Side-chain swaps in a minibinder for a DUF58 protein

The target is a DUF58 domain-containing protein from unclassified Candidatus Omnitrophota, possibly a single domain of it.

Target sequence: MANALTWLTPAFINRLEALQLSVKWVRAGNRLGGRFPINRRGSSVEFADYAAYCAGDDIRAIDWNLYARLDRLFVKTYKEEVALSVELLVDATPSMGLPSPEKFERAKRLAVSLGYVGLAGGHHVRLSWICAGSTPAGPWCHRRNDLFRLAELAAETGVDAQVSLADWMERAAITLRLRGGQAILITDGMSRPADFFRALHVLMVRNLEVKVIQVLTPQELHPARLLQGGRLVDSETGATHELAYTPAELERAVAEHNETLVRFCKRHGIPFARHRLDESLETFITKTLPVHGFLE

Starting binder: MKIEAEFEDKYKELFKLAIALAKGDTENGKKLRKKAIQAVVKLHKLIKESDDDDKNYYFFNIIRVVIAIAKFEQEDDDD

The two are predicted to dock like this:
């Protein structure tokens, strides 16, 4: 317990509090159903400004005192400050434990950190684990002090049985009764591209604001360094085994797979960022994520 | 070459081996490493000769197994 939380230093928590999740703002009135698609309780409404009345505006929004003074019709407009529902969807399939347990540990810390950014912003946050097992989604959290509850739940969670991302997402959309808001998918991206695309489509057709973070080791991105000369050596016998592909072919296959995922996300307006394990968590969150449309 | 059910079973078995190696299970580690090396050698040839649309996905997964093998050998050498 105590060691599982040592990474949450006061300095790091303060940095998270200076950040906010990037969200679309919904203007009051007829934004064509573009209100953030959520089922939410209680939200604060902040007055934004006055705008000249246009045909089709809600006449109940007219400021009759301003009309009395200026002899012109104005409507109040509001910046709709709503409590978002933030779904943190964390891949817990077996590939997240490869090449070592540190990858899943980093994914968990990333989820807890982004969860706290959501909590500090007044949002509701839930952790869900993508796996075939019966690992339940965590509870909805909404208080800053729930940071430690998120961290404890993450510390208790390990990788579990394999499941297709799309199959899991289809079931989760129903069983979790997605409340709208944001869905942040944290995965190593080791799904077949079609499975990955189908999974994201499930979220998009439900009007969720989807964001994707890929977590990889440097060795997974640049495997040529591990295959000096394209050979695999049995250290017990000294026997060598030639691989049928060159290091260059391997690097190209990795790059093409990853680029396929990136291109799909870009085409659909889905923010995508890649976290390498050799980059500090703090640097990724405070420097990389803001420039990729995750945080402000 | 197309992805056959037998290939998928061998691929799943390779993942189980890689997970065991990644956890540092030294009881059966040398045996597991030997099996993983043999599986990598066989499977990567089949993948390279394949014209399957998921070819790059399989290559990427083989890389993770190679990394797991390499990490296990470093730790095993301390014995």
């Amino acid at each position: 317990m105590a060691n599982a939380l040592t990474w949450l230093t006061p300095a790091f928590i303060n940095r998270l509090e200076a950040l906010q999740l990037s969200v679309k703002w919904v203007r009051a009135g007829n934004r064509l159903g573009g209100r953030f698609p959520i089922n939410r309780r209680g939200s604060s409404v902040e007055f934004a400004d006055y705008a000249a009345y246009c045909a089709g505006d809600d006449i109940r929004a007219i400021d009759w005192n301003l009309y009395a003074r200026l002899d012109r019709l104005f409507v109040k407009t509001y910046k709709e400050e709503v409590a978002l529902s933030v779904e943190l969807l964390v891949d817990a399939t077996p590939s997240m434990g490869l090449p070592s347990p540190e990858k899943f540990e980093r994914a968990k810390r990333l989820a807890v950190s982004l969860g706290y950014v959501g909590l500090a912003g007044g949002h509701h946050v839930r952790l869900s684990w993508i796996c075939a097992g019966s690992t339940p989604a965590g509870p909805w959290c909404h208080r800053r002090n729930d940071l430690f509850r998120l961290a404890e739940l993450a510390a208790e969670t390990g990788v579990d049985a394999q499941v297709s991302l799309a199959d899991w997402m289809e079931r989760a959309a129903i069983t979790l009764r997605l409340r709208g808001g944001q869905a942040i998918l944290i995965t190593d991206g080791m799904s077949r591209p079609a499975d990955f695309f189908r999974a994201l489509h499930v979220l998009m057709v439900r009007n969720l604001e989807v964001k994707v973070i890929q977590v990889l080791t440097p060795q997974e991105l640049h495997p040529a360094r591990l295959l000096q000369g394209g050979r695999l050596v049995d250290s017990e016998t000294g026997a060598t085994h030639e691989l049928a592909y060159t290091p260059a072919e391997l690097e190209r296959a990795v790059a093409e797979h990853n680029e396929t995922l990136v291109r799909f996300c870009k085409r659909h307006g889905i923010p995508f960022a890649r976290h390498r394990l050799d980059e500090s968590l703090e640097t990724f969150i405070t420097k990389t994520l803001p420039v990729h449309g995750f945080l402000e | 070459m197309k992805i056959e059910a037998e290939f998928e079973d061998k691929y799943k078995e390779l993942f189980k081996l890689a997970i065991a190696l990644a956890k540092g299970d030294t009881e059966n580690g040398k045996k597991l490493r030997k099996k993983a090396i043999q599986a990598v050698v066989k499977l990567h040839k089949l993948i390279k000769e394949s014209d399957d649309d998921d070819k790059n996905y399989y290559f990427f997964n083989i890389i993770r197994v190679v990394i797991a093998i390499a990490k296990f050998e470093q730790e095993d050498d301390d014995d």

All structures and effects on binding described here come from computation, not experiment.

What happens with F59W/I67N in the binder's third helix? Phe59 rests against the target's Tyr245 and Ala253, and Ile67 against its Pro99, Gln219, Glu220 and Leu226. The candidate ranks worse than the starting design, which remains the incumbent. Trp59 keeps only Tyr245, and Asn67 merely grazes its neighbors. A polar amide probably fills this partly nonpolar site poorly, though either swap could be responsible.

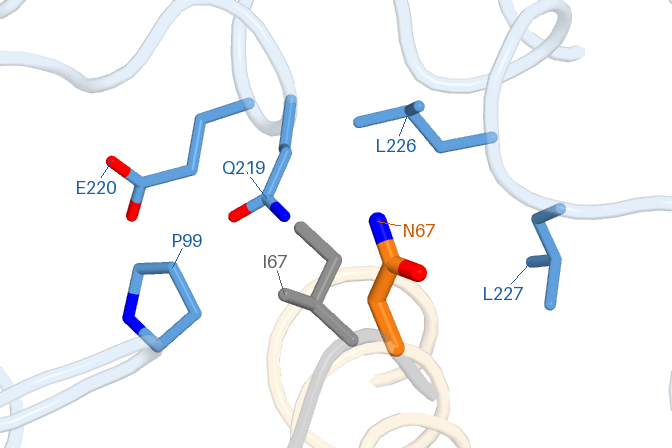
I67N beside target Pro99, Gln219, Glu220 and Leu226, with the old side chain gray, the new one orange and target residues blue. Throughout, dashed lines are the polar contacts of just the one model drawn; only those that persist from model to model count as bonds in the text.

How does I19V/E73L fare? The binder's Ile19, in the first helix, touches the target's Pro94 and Leu98, while Glu73 skims target Val233 and Ser235. Predicted binding is about unchanged, so neither swap is kept. The shorter Val19 loses Pro94, while Leu73 meets Asp234 and makes a backbone hydrogen bond with Ser235, perhaps an even trade.

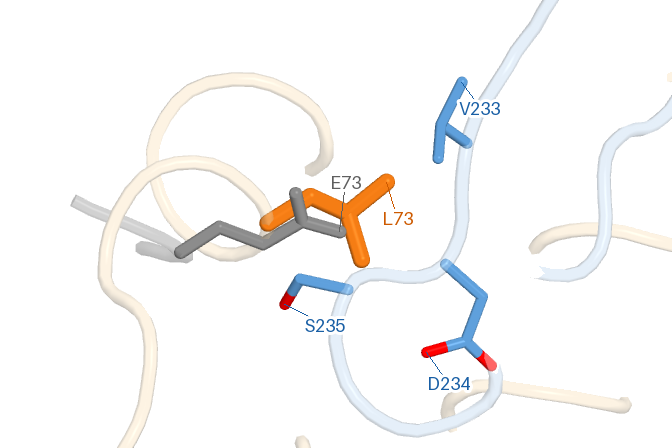
E73L near target Val233, Asp234 and Ser235.

What about F15G/Y57F? Binder Phe15 leans on target Leu98, and Tyr57 lies along the target's Met190, Ser191, Arg192 and His257. The candidate ranks about level, and the incumbent stays. Gly15 has no lasting contact, but Phe57 keeps all four partners, suggesting that the ring matters more than the hydroxyl.

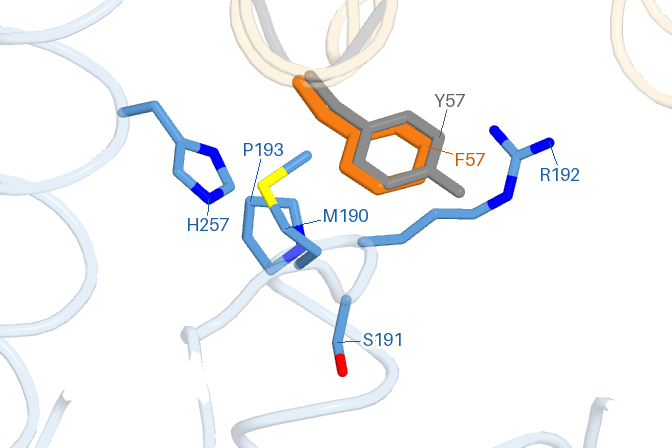
Y57F against target Met190, Ser191, Arg192 and His257.

Where does H44Y/Y57K lead? His44, in the binder's second helix, touches target Leu243, Ala244 and Tyr245 and hydrogen-bonds to the Ala244 backbone, while Tyr57 covers the patch around target Arg192. This pair ranks worse and is dropped. The model cannot place the binder reliably, so contacts offer no explanation, although a lysine near Arg192 might be repelled.

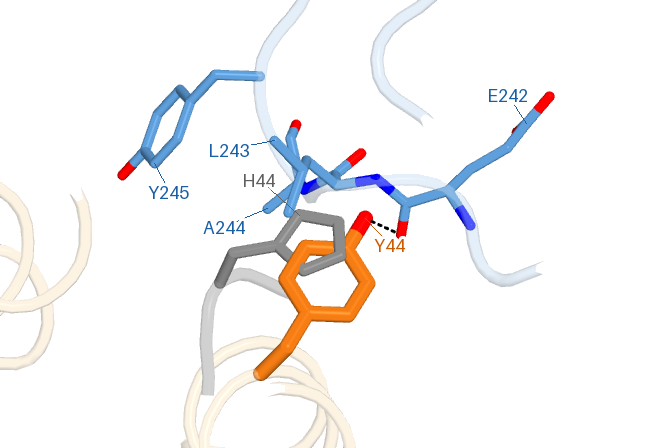
H44Y with target Leu243, Ala244 and Tyr245.

What does F60R/R64Q do? Binder Phe60 nestles among target Met190, Leu216, Glu220, Val254 and His257. Arg64 touches target Ser95, Leu98 and Met190 and forms a salt bridge with Glu220, but sits near the positive Lys103. The modelled interaction is about as strong as before, and the incumbent holds. Arg60 hydrogen-bonds to His257 and the Ser191 backbone, and Gln64 to Asp188, Glu220 and the Ser95 backbone. These bonds, and relief from Lys103, may offset the lost packing and salt bridge.

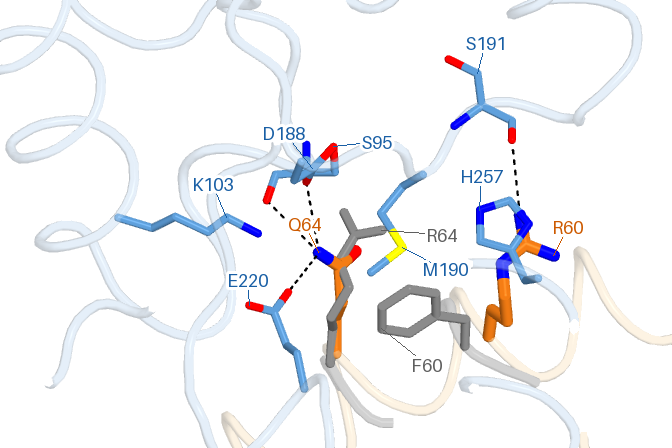
R64Q and F60R among target Ser95, Lys103, Asp188, Ser191, Glu220 and His257.

How does V41T/Y57W compare? The binder's Val41 touches target His241, and Tyr57 lies over the target loop from Met190 to Arg192. The ranking hardly moves, and the pair is set aside. Thr41 only brushes His241, whereas Trp57 adds Pro193 and hydrogen bonds to the loop's backbone. The site evidently has room for a larger ring.

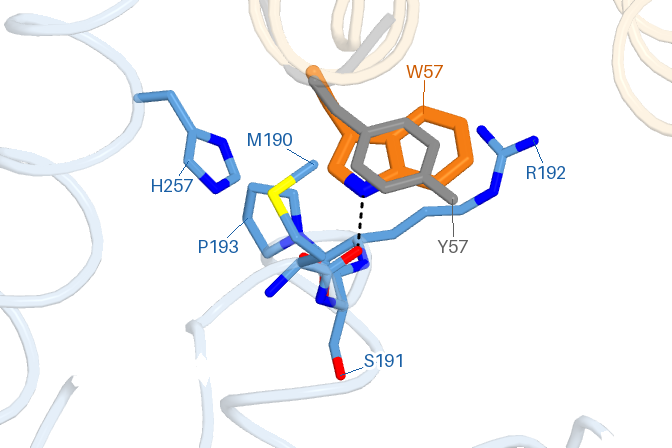
Y57W along target Met190 to Pro193 and His257.

And Y57F alone? The swap removes the hydroxyl from the binder ring facing target Met190, Ser191, Arg192 and His257. It is computed to be neutral and is not adopted. Phe57 retains all four neighbors, so the hydroxyl appears dispensable.

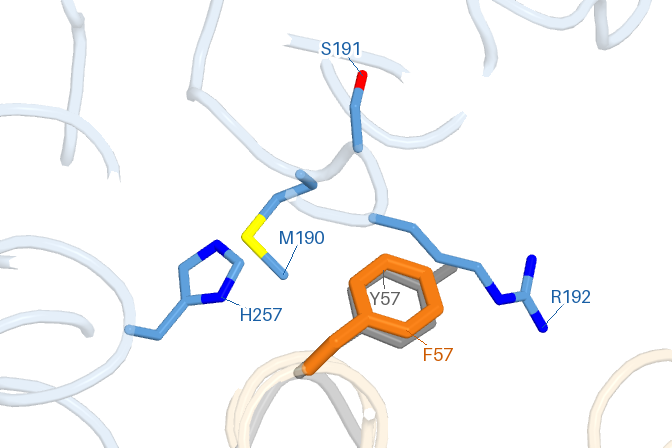
Y57F beside target Met190, Ser191, Arg192 and His257.

What comes of Y57W/Y58F? Binder Tyr57 rests on the same patch, and Tyr58 hydrogen-bonds to target Arg192. Predicted binding again stays about the same, as does the incumbent. Trp57 gains a bond to the Met190 backbone, while Phe58 exchanges its bond for packing against Arg192. Different aromatic rings seem to serve equally well here.

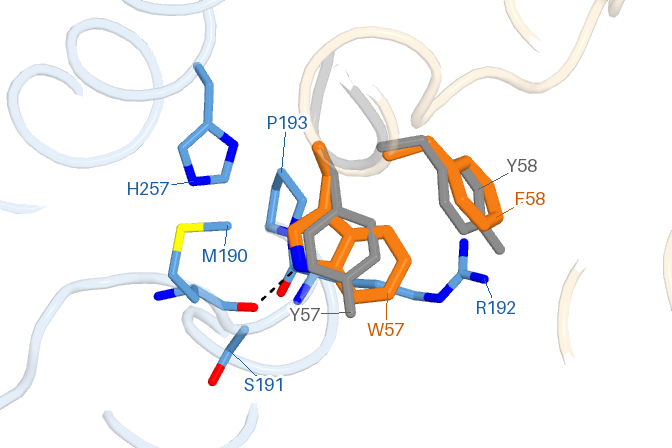
Y57W and Y58F around target Met190, Arg192 and His257.

How about A22L/F60L? The binder's Ala22 sits at the fringe of the target's Gly97 to Pro101 stretch, and Phe60 fills the site by target Met190 and Val254. The candidate ranks alongside the incumbent without replacing it. Leu22 reaches Leu98 and Pro99, while Leu60 loses Leu216 and Glu220. Added bulk in one place may balance its removal in the other.

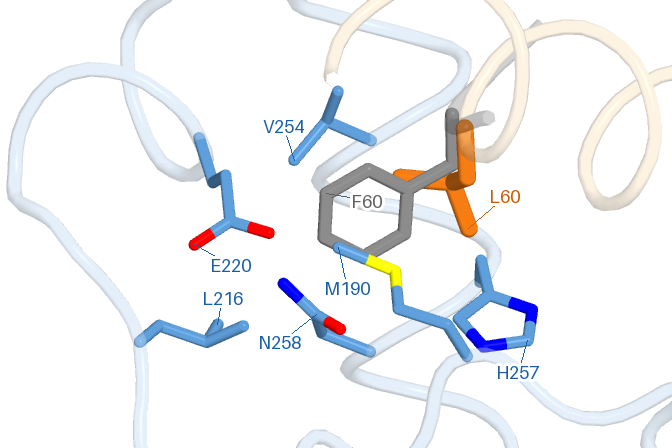
F60L among target Met190, Leu216, Glu220, Val254 and His257.

What does H44Y do by itself? Binder His44 lies along target Leu243 to Tyr245, bonded to the Ala244 backbone. The modelled interaction gets stronger, and this candidate becomes the incumbent. Tyr44 gives up that bond but keeps Leu243 and Tyr245 and reaches Leu250. A larger, less polar ring probably suits this hydrophobic patch, and Y57K now looks like the cause of the earlier H44Y/Y57K setback.

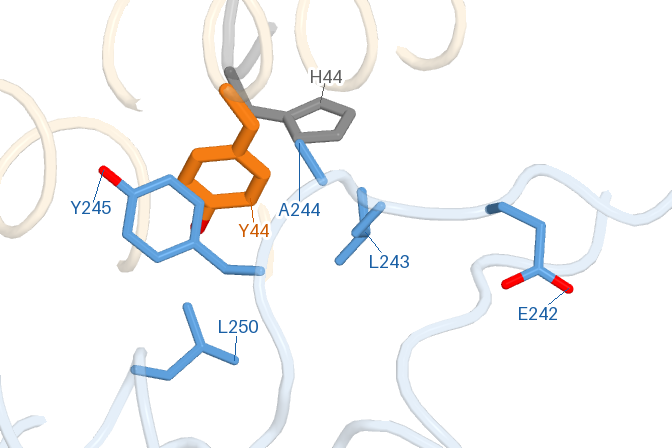
H44Y by target Leu243, Ala244, Tyr245 and Leu250.

What follows from Y44F? The binder's new Tyr44 contacts target Leu243, Tyr245 and Leu250. There is no appreciable change in predicted binding, and tyrosine stays. Phe44 touches the same three residues, which points to the ring as the source of the earlier gain.

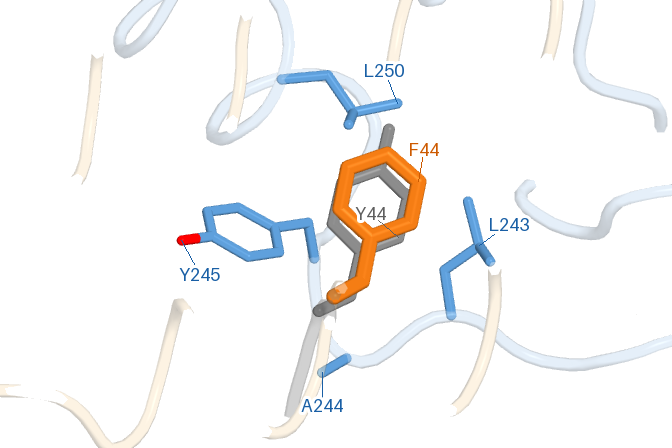
Y44F against target Leu243, Tyr245 and Leu250.

How does K45F/E73L turn out? Binder Lys45 grazes target Ala244. In the current model, Glu73 hydrogen-bonds to the side chain and backbone of target Ser235, despite the like charge of nearby Asp234. The pair is computed to be unfavorable and is discarded. Phe45 only skims His241, and Leu73 finds no stable partner. Losing the Ser235 bonds may hurt, but E73L was tolerated in an earlier pair, so the blame is uncertain.

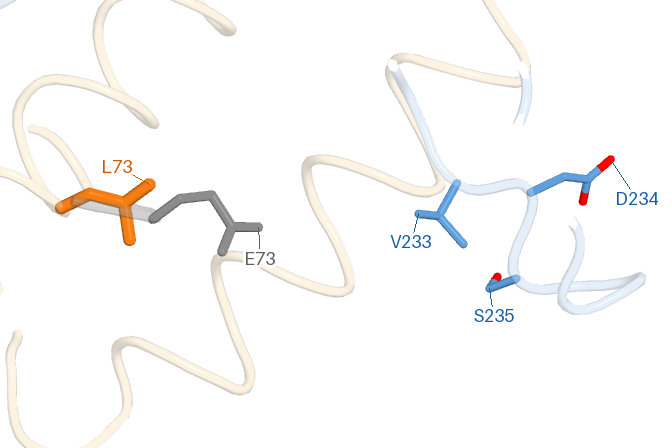
E73L next to target Val233, Asp234 and Ser235.

What is the effect of K34A/A70K? The binder's Lys34, in the second helix, has no consistent target contact, and Ala70, in the third, just reaches target Leu226. Predicted binding is improved, and both swaps enter the incumbent. Ala34 lies loosely by Asp234, and Lys70 by Leu226, Leu232 and Val233. Elsewhere, binder Ile63 regains target Leu250 and binder Arg64 again presses against Glu220. The swapped residues' light contacts do not explain the gain, and neither can be singled out.

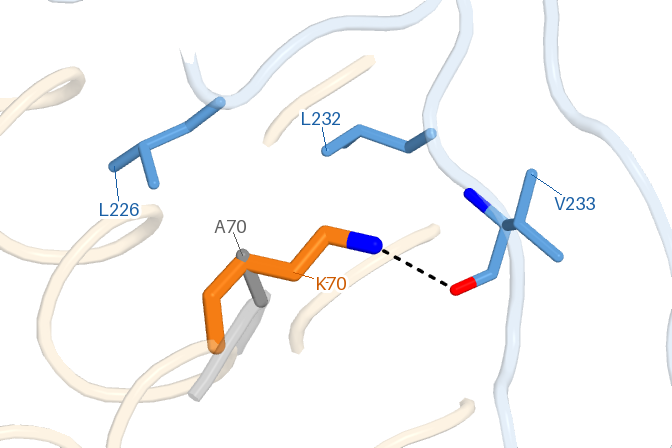
A70K near target Leu226, Leu232 and Val233.

What happens on making R33K/F59Y? Binder Arg33 forms a salt bridge with target Glu236, and Phe59 touches target Tyr245 and Ala253. The modelled interaction gets weaker, so the incumbent stands. Lys33 trades the salt bridge for a hydrogen bond to the Val233 backbone, and Tyr59 loses Tyr245. Both larger rings tried at 59 shed a contact, hinting at a snug site, but neither was tested alone.

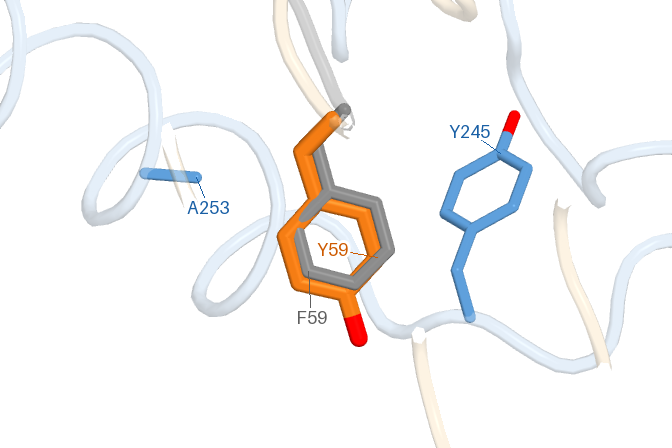
F59Y with target Tyr245 and Ala253.

How does E4D/V41L do? In the incumbent, binder Glu4 lies against target Arg192 in a salt bridge, and Val41 touches target His241. The candidate ranks worse and goes no further. Asp4 loses Arg192, probably because it is too short. Leu41 adds Leu243, but binder Tyr44 slips off Leu250, so either swap could carry the cost.

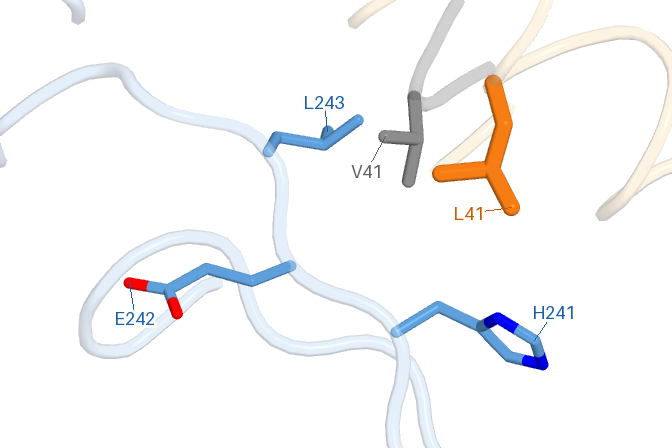
V41L beside target His241, Glu242 and Leu243.

What about F15A/A18T in the first helix? Binder Phe15 now covers target Pro94, Ser95 and Leu98, and Ala18 also meets Leu98. Predicted binding is reduced, and both swaps are rejected. Ala15 loses those contacts, while Thr18 still touches Leu98. Since glycine at 15 was tolerated in an earlier design, the missing ring may not be the whole reason, and a polar, branched threonine may sit poorly in this helix.

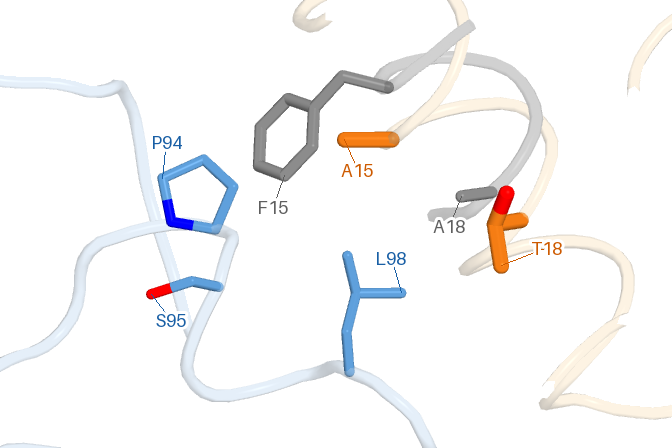
F15A and A18T facing target Pro94, Ser95 and Leu98.

Where does V66L/A68V land? In the binder's third helix, Val66 now only brushes target Leu227 and Leu232, and Ala68 makes faint contact with target Leu98 and Pro99. The pair is computed to be favorable and becomes the incumbent. Leu66 settles among Leu227, Leu232, Leu243 and Tyr245, and Val68 meets Pro99. Both plausibly fill gaps beside nonpolar surface, though their shares cannot be separated.

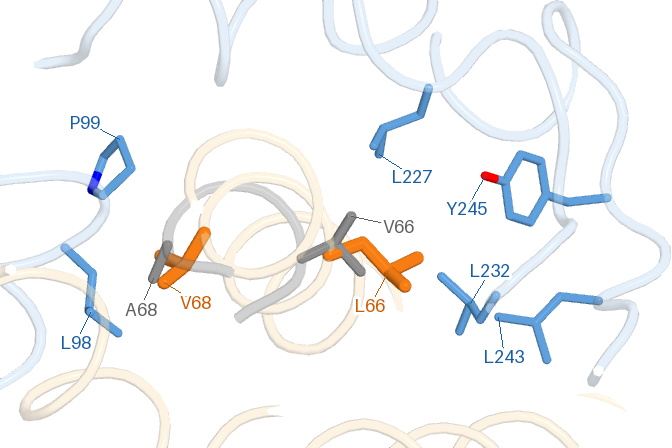
V66L and A68V among target Pro99, Leu227, Leu232, Leu243 and Tyr245.

The best design carries K34A/H44Y/V66L/A68V/A70K and ranks far better than the start, with a confidently predicted interface.

Final binder: MKIEAEFEDKYKELFKLAIALAKGDTENGKKLRAKAIQAVVKLYKLIKESDDDDKNYYFFNIIRVLIVIKKFEQEDDDD

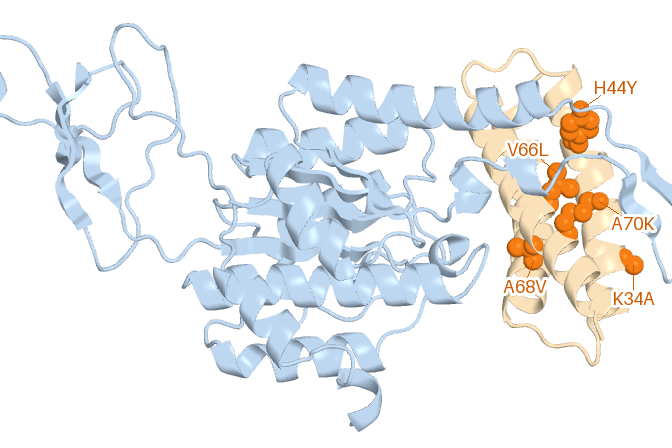
The whole final complex, with the target pale blue, the binder pale orange and side chains that differ from the start as orange spheres.

So what does this target want from a binder? The predictions favor nonpolar coverage of its patch around Leu227, Leu232, Leu243 and Tyr245, with tyrosine or phenylalanine at binder position 44 and leucine at 66. Only the gain at 44 was isolated: Leu66 arrived with Val68, and Ala34 with Lys70.

The binder's third helix carries much of the modelled interface. Position 57 accepts tyrosine, phenylalanine or tryptophan beside the target's Met190 loop, while binder Phe59, Ile63 and Ile67 supply hydrophobic packing. Binder Phe60 and Arg64 make broad contacts but proved replaceable in paired swaps. The first helix covers target Leu98 with Phe15, Ala18 and Ile19, and the binder's acidic Glu4 and Asp54 pair with target Arg192.

The predictions argue most clearly against lysine at binder position 57. On evidence from pairs alone, they also discourage larger rings at 59, asparagine at 67, a shorter acid at 4, and the combinations F15A/A18T and K45F/E73L.